# Redesigning a minibinder for a TPR_REGION domain-containing protein

The target is a TPR_REGION domain-containing protein from Ecdysozoa.

Target sequence: VLRSFQALDKAKEAGRRERAVVKYREQQDVVESMNIDLTFTVLFNLAQQYMANDMANEALNTYQIIVKNKMFPNSGRLKVNIGNIYFKKKDYNKAIKYYRMALDQVPSIQKETRINILNNIGVAFIKMGKYDDAMSTFEHCVEERADFKTALNMVLTAYCLEDADRMRDGFQKLLDVPLDDDEENKPSV

Starting binder sequence: MDFDFDFLDTIDKRSIKEIIREAWYILEQNKKGAIEFVERVLREVPEDDSTLKAFLKAFLHLIRSTD

This is the structural model for those sequences.
Amino acid sequence: VLRSFQALDKAKEAGRRERAVVKYREQQDVVESMNIDLTFTVLFNLAQQYMANDMANEALNTYQIIVKNKMFPNSGRLKVNIGNIYFKKKDYNKAIKYYRMALDQVPSIQKETRINILNNIGVAFIKMGKYDDAMSTFEHCVEERADFKTALNMVLTAYCLEDADRMRDGFQKLLDVPLDDDEENKPSV
Amino acid sequence: MDFDFDFLDTIDKRSIKEIIREAWYILEQNKKGAIEFVERVLREVPEDDSTLKAFLKAFLHLIRSTD
């Protein structure tokens, strides 16, 4: 807890200094000299620290600063983070809205990222008690790629639905998912 | 039904698969044996690992529901 407050204070100070530098450079008409990467990193870290201290509104405000500036990268990831904030606030409808916006910005070749977003959507449906919508989301997720977390979520959702046939299917899917992380005995070559 | 669905990031995936695979193998020949196996595993789960406990209870429910 104390270390969390200290990290937040340092992030706040870094954020204030970076915003002051941006304002100064704009006044000097030196836009091309702006360190966009540093500014993004400072603001992104500040928003993460607000999240760690349960300051959801402050985190949202900080992320909105980032999203409004099109020069900042990775807007899909930012929308996931905004969705996570709404999820934490138990506003699951808005959480899903932002997760879907993020999903639209992630190309189909980035399957890991898409699966993570789809799982978040499914869990948001579970929190709303919409178990059939959750199951549909997870079934869509499995079509992208067999994933252990997805299969686990399907099993637990089926349990909430009291649907033994779907539970059996989910447990079978868990067994079929490869565990690439457990195969990391890898040489550098 | 009070499962913790929030972000299953720390689950020991290998252990879960091994438990399911062993129980499933037993279940094909001996339902009572499979129930006893899962119940034994459930007793050994640390009290603070609520996600694994919830998962094993769901699995046990499925085994008991199987004809």

Every structure and binding outcome here comes from prediction, and none has been measured.

Step 1. Problem: How would L8->F change the interaction with the target? Solution: It likely wouldn't change predicted binding. In the binder's first helix, L8 rests against target L152, whereas the larger phenylalanine only grazes target K149. That leucine contact appears dispensable, and the starting design remains the parent, the best design so far and the base for the next replacement.

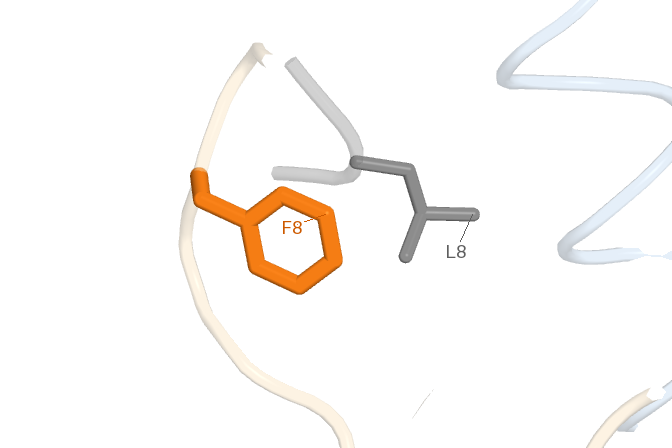
L8->F, with the old binder laid onto the new pose, the old side chain gray and the new one orange; target residues, otherwise blue, are too distant to draw. These views use one predicted model apiece and draw its polar contacts as dashes; a bond that most other predictions lack is treated as absent in the text.

Step 2. Problem: Does the M1->A variant represent an improvement in binding? Solution: No, predicted binding is neither better nor worse. M1, in the binder's opening loop, lies against target Y159 and C160, while the short alanine finds no lasting partner. A chain end is often mobile, which may be why these contacts count for little. The parent stays.

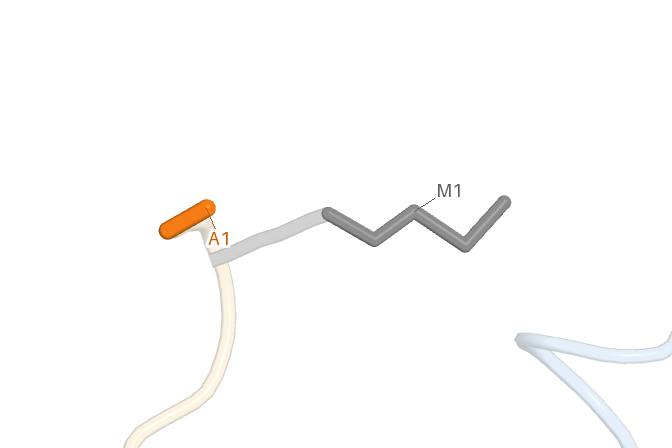
M1->A, with the old binder overlaid on the new pose and no target residue near enough to draw.

Step 3. Problem: How should we characterise the effect of L27->W on binding? Solution: Favourable, with a large predicted improvement. L27, in binder helix 2, has no steady contact with the target, and even the tryptophan only brushes target R168. Elsewhere, however, binder W24 gains contact with target Q172, and binder F55 with target V155 and L156. The bulky ring may help indirectly by settling the binder more snugly, since its own contact hardly explains the gain. This variant becomes the parent.

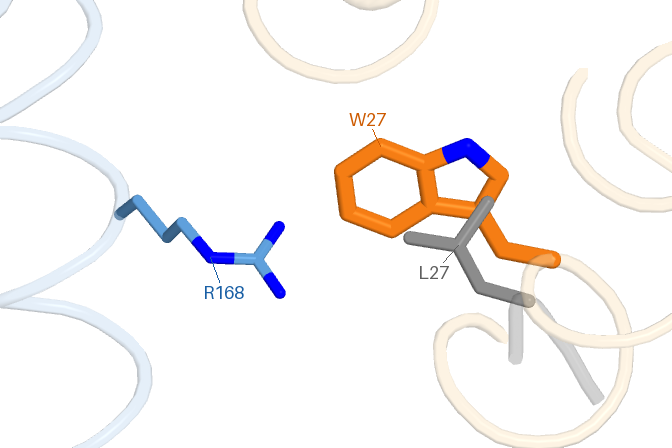
L27->W, shown with target R168.

Step 4. Problem: Does F3->P cost us anything in binding? Solution: No cost, as binding is predicted to hold. In the parent, F3 of the opening loop makes a backbone hydrogen bond to target K127. Proline, which restricts the backbone and lacks an amide hydrogen, keeps no stable target contact. The bond seems to contribute little, and the parent keeps F3.

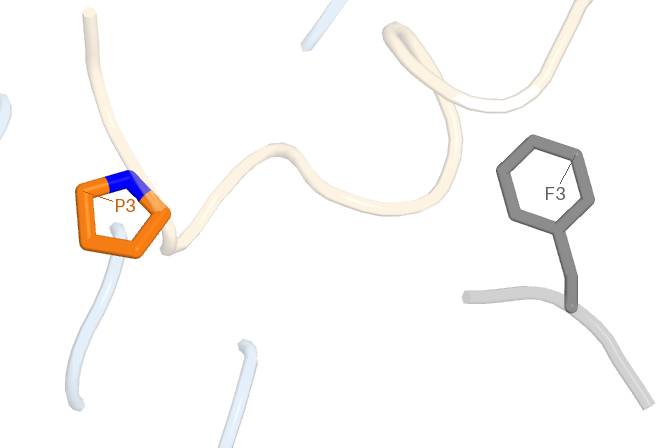
F3->P, with the old binder laid onto the new pose and no target residue within drawing range.

Step 5. Problem: Would D2->E be a gain or a loss for binding? Solution: Neither one, according to the prediction. The replacement lengthens a side chain in the opening loop while keeping its negative charge, and neither version engages the target steadily. Binder R21 picks up a hydrogen bond to the backbone of target L175, without evident benefit. D2 stays.

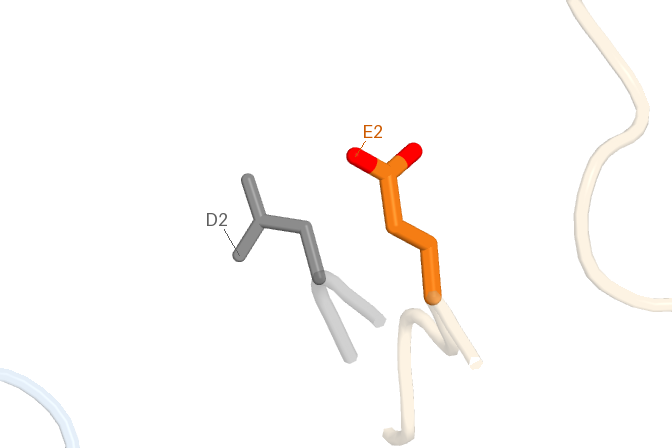
D2->E, with the old binder superimposed on the new pose and no target residue close enough to show.

Step 6. Problem: Does the F59->R variant outperform the parent at binding? Solution: No, it is predicted to underperform by a wide margin. F59, in binder helix 4, sits against target F171. With arginine there, the binder cannot be placed reliably, so its new contacts are unknown. A likely cause is the expense of burying a charge at a hydrophobic site. The parent keeps F59.

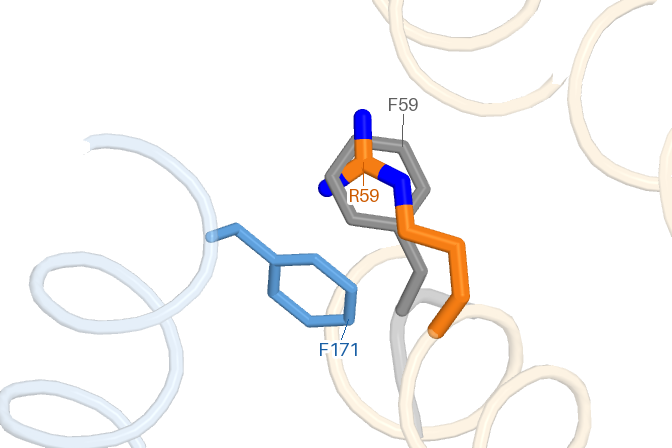
F59->R, shown with target F171.

Step 7. Problem: How would F59->I change the interaction with the target? Solution: Predicted binding would stay about the same. Isoleucine preserves the contact with target F171. Binder I20 also gains target L174, while binder W24 loses target R168 and Q172. Set beside the arginine result, this suggests that position 59 needs a hydrophobic side chain but can do without an aromatic ring. The parent is unchanged.

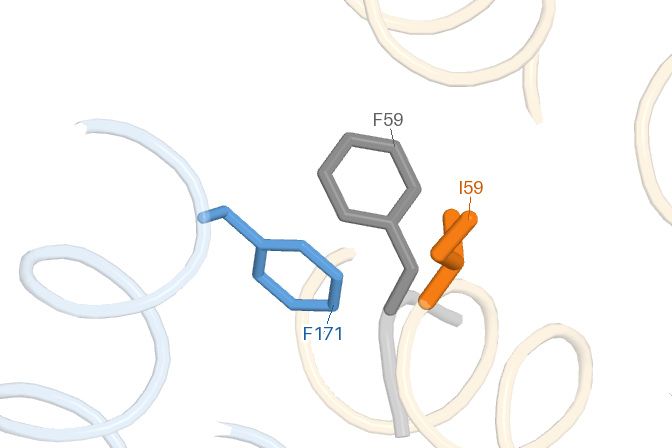
F59->I, shown with target F171.

Step 8. Problem: Does the A58->L variant represent an improvement in binding? Solution: Yes, a predicted improvement. In binder helix 4, A58 reaches only target Y159, while leucine also reaches V155, L156, M167 and F171. It probably fills hydrophobic space that alanine leaves empty. Nearby, binder F55 gives up target V155, L156 and F171 and picks up F148. Binder R14 also gains a salt bridge to target D181, and binder R21 a hydrogen bond to the backbone of target L175. L58 joins W27 in the parent.

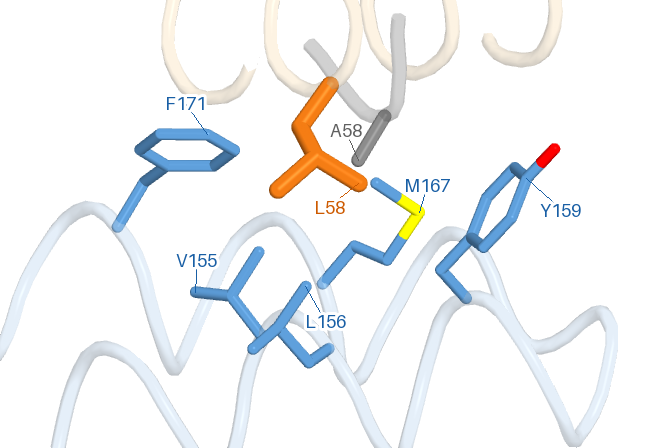
A58->L among target V155, L156, Y159, M167 and F171.

Step 9. Problem: What is the effect of L8->I on binding? Solution: Neutral, with computed binding unaltered. In this parent, binder L8 touches target K149 and L152. Isoleucine, which branches closer to the backbone, retains only K149. As with phenylalanine, losing the L152 contact from this position carries no clear penalty. L8 stays.

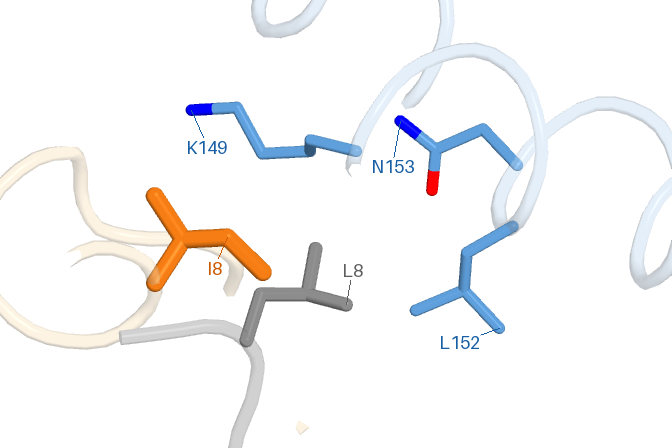
L8->I beside target K149, L152 and N153.

Step 10. Problem: Does H61->Y cost us anything in binding? Solution: No, modelled binding holds. H61, in binder helix 4, lies against target Y159 and M167, and tyrosine meets the same residues. Either ring seems able to cover this patch, and the larger one adds no new partner. The parent keeps H61.

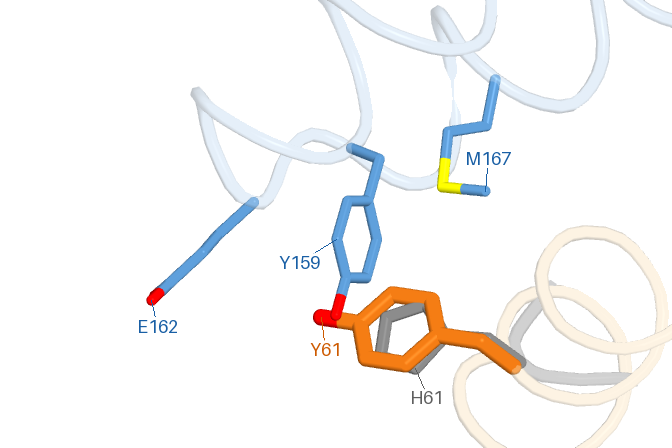
H61->Y beside target Y159, E162 and M167.

Step 11. Problem: Would I16->L be a gain or a loss for binding? Solution: A predicted gain. I16, in binder helix 2, only skims target F148, whereas leucine settles against target L174. Binder F5 gains target I126 and K127, and binder I11 gains target L152. In exchange, binder F55 loses target F148 and L174, and binder L58 loses target F171. Isoleucine and leucine are alike in size and hydrophobicity, so the benefit probably comes from shape and the repacking it allows. L16 is carried forward with W27 and L58.

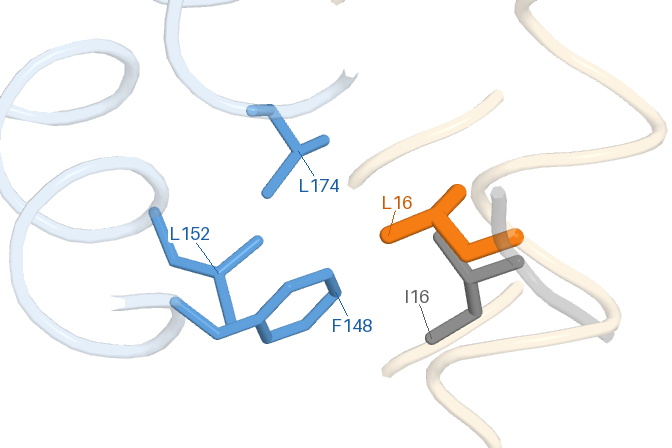
I16->L with target F148, L152 and L174.

Step 12. Problem: Does the M1->L variant outperform the parent at binding? Solution: No, they are predicted to perform alike. Binder M1 now spans target L156, Y159 and C160, and leucine keeps only Y159. This agrees with the alanine result, suggesting that little depends on how much surface the first residue covers. M1 stays.

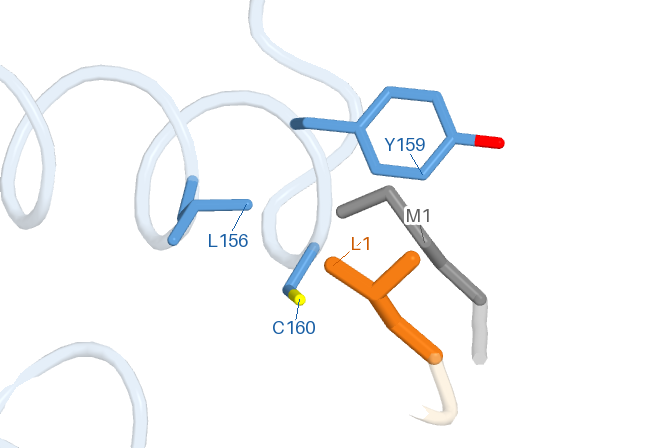
M1->L with target L156, Y159 and C160.

Step 13. Problem: How would H61->Y change the interaction now that the parent carries L16? Solution: Again, it likely wouldn't change predicted binding. Histidine and tyrosine both still meet target Y159 and M167. The repacking that accompanies L16 apparently creates no preference between the rings, and the parent stays as it is.

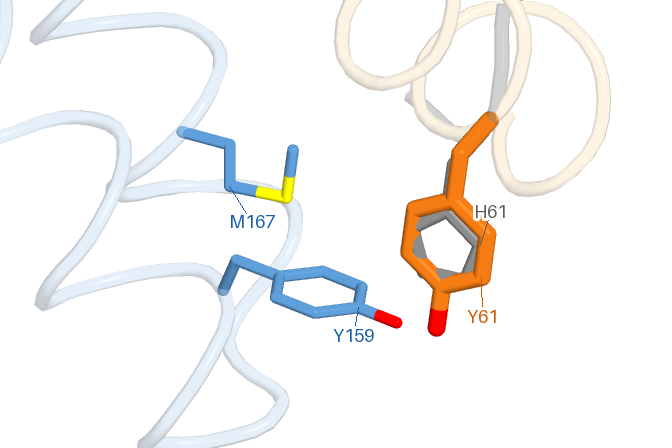
H61->Y against target Y159 and M167.

Step 14. Problem: Is the F5->M variant an improvement in binding? Solution: No, computed binding is neither better nor worse. F5, in binder helix 1, contacts target V123, I126, K127 and L156. Methionine instead lies against a different patch, target N84, F87 and N120. Binder F3 meanwhile gains contact with target I126 and a backbone hydrogen bond to target K127. The binder's opening stretch may be adaptable enough to compensate. The parent keeps F5.

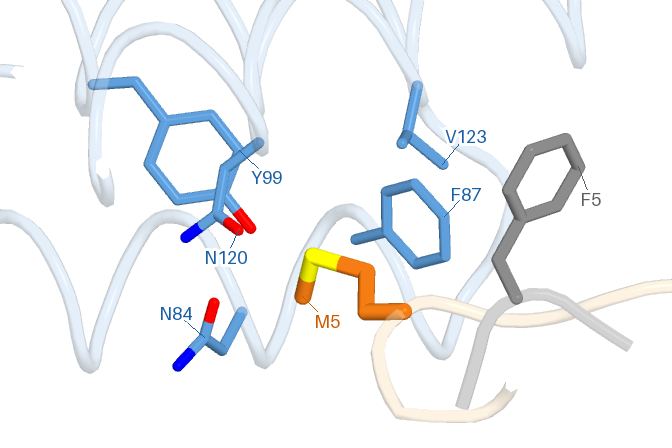
F5->M, with the old binder laid onto the new pose and target N84, F87, Y99, N120 and V123 drawn.

Step 15. Problem: How should we characterise the effect of F55->L on binding? Solution: Unfavourable, as predicted binding suffers. F55, in binder helix 4, covers target L152, V155 and L156, but leucine reaches only L152. Other contacts go too: binder I11 loses target L152, binder L16 loses target L174, and binder L58 loses target V155. Hydrophobicity alone seems insufficient here, perhaps because the broad ring also supports the packing around it. F55 is retained.

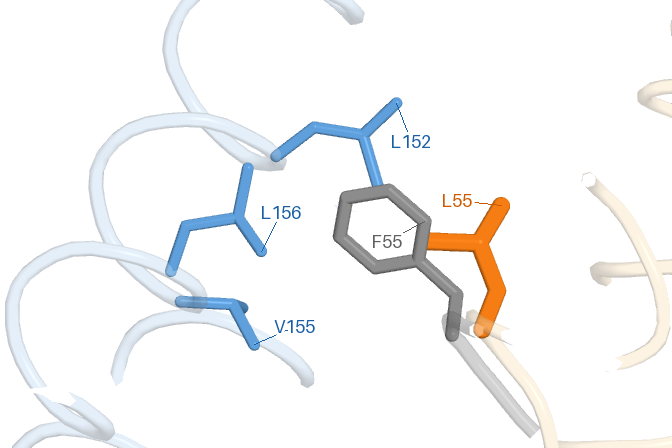
F55->L with target L152, V155 and L156.

Step 16. Problem: Does M1->F cost us anything in binding? Solution: No, binding is expected to hold. Phenylalanine at the binder's tip touches target L156, Y159 and C160, just as methionine does. Small, branched and aromatic replacements have all made little difference here, which suggests a permissive position. The parent keeps M1.

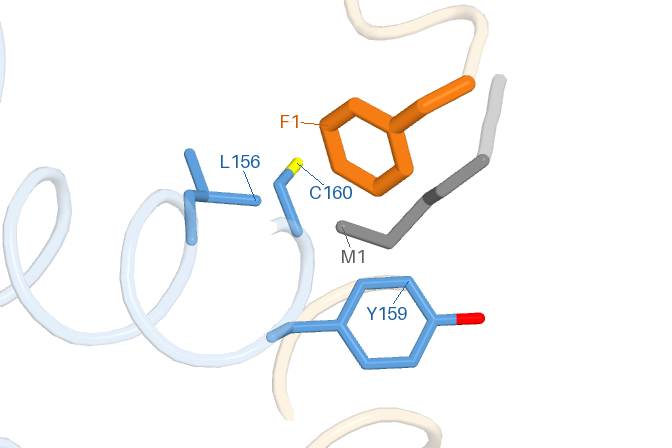
M1->F beside target L156, Y159 and C160.

Step 17. Problem: Would W24->D be a gain or a loss for binding? Solution: Neither one, in the prediction. W24, in binder helix 2, spreads across target R168, F171, Q172 and L175, while aspartate makes only glancing contact with R168. Binder W27 now leans on that arginine and may compensate, and aspartate's negative charge could suit it too. Still, the contacts don't fully explain why losing so much packing is tolerated. W24 stays.

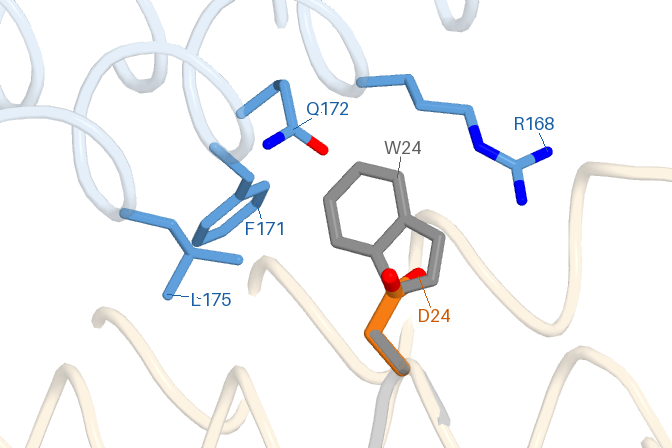
W24->D with target R168, F171, Q172 and L175.

Step 18. Problem: Does the R21->I variant outperform the parent at binding? Solution: No, their predicted binding is similar. R21, in binder helix 2, donates a hydrogen bond to the backbone of target L175. Isoleucine's side chain cannot do that, but it makes a nonpolar contact with the same residue. The trade appears roughly even, and the parent keeps R21.

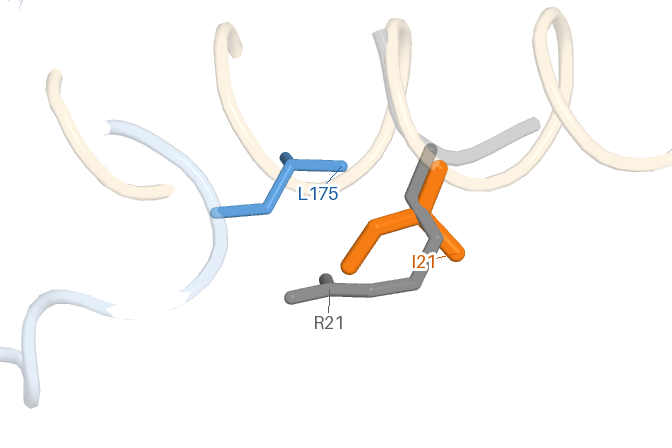
R21->I beside target L175.

The best design overall carries I16->L + L27->W + A58->L. Its interface is modelled with confidence, and it is predicted to bind far better than the starting design.

Final binder sequence: MDFDFDFLDTIDKRSLKEIIREAWYIWEQNKKGAIEFVERVLREVPEDDSTLKAFLKLFLHLIRSTD

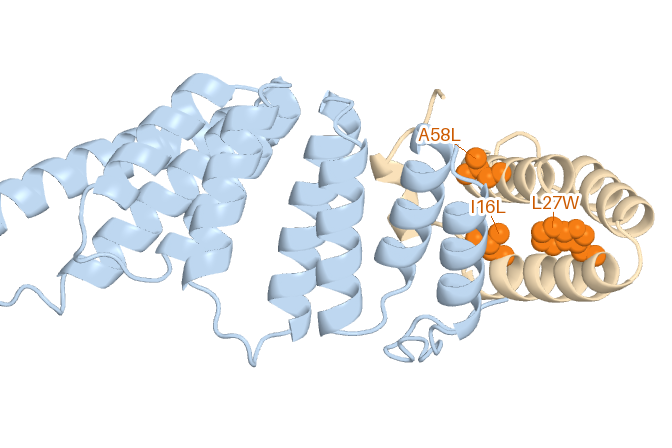
The whole final complex, with the target pale blue, the binder pale orange and the side chains that differ from the start as orange spheres.

For this target, the predictions favour well-fitted hydrophobic side chains on binder helices 2 and 4, facing target L152, V155, L156, Y159, M167, F171 and L174. On the binder, they prefer phenylalanine to leucine at 55, leucine to alanine at 58, and leucine to isoleucine at 16. Position 59 accepts phenylalanine or isoleucine. Tryptophan at 27 brings a large predicted gain despite little direct contact.

Around this core, binder D9 and R14 form salt bridges with target K149 and D181 respectively, and binder K17 hydrogen-bonds to the backbone of target L175 and V177. Binder I20 and L62 add hydrophobic contact with target F171. None of these binder positions is varied here, so their importance remains untested.

The replacements tried at binder positions 1, 2, 3, 5, 8, 21, 24 and 61 leave predicted binding about the same, even where contacts disappear. What the predictions disfavour is disturbing the hydrophobic centre, whether by trimming F55 to leucine or by putting arginine's charge at position 59, opposite target F171.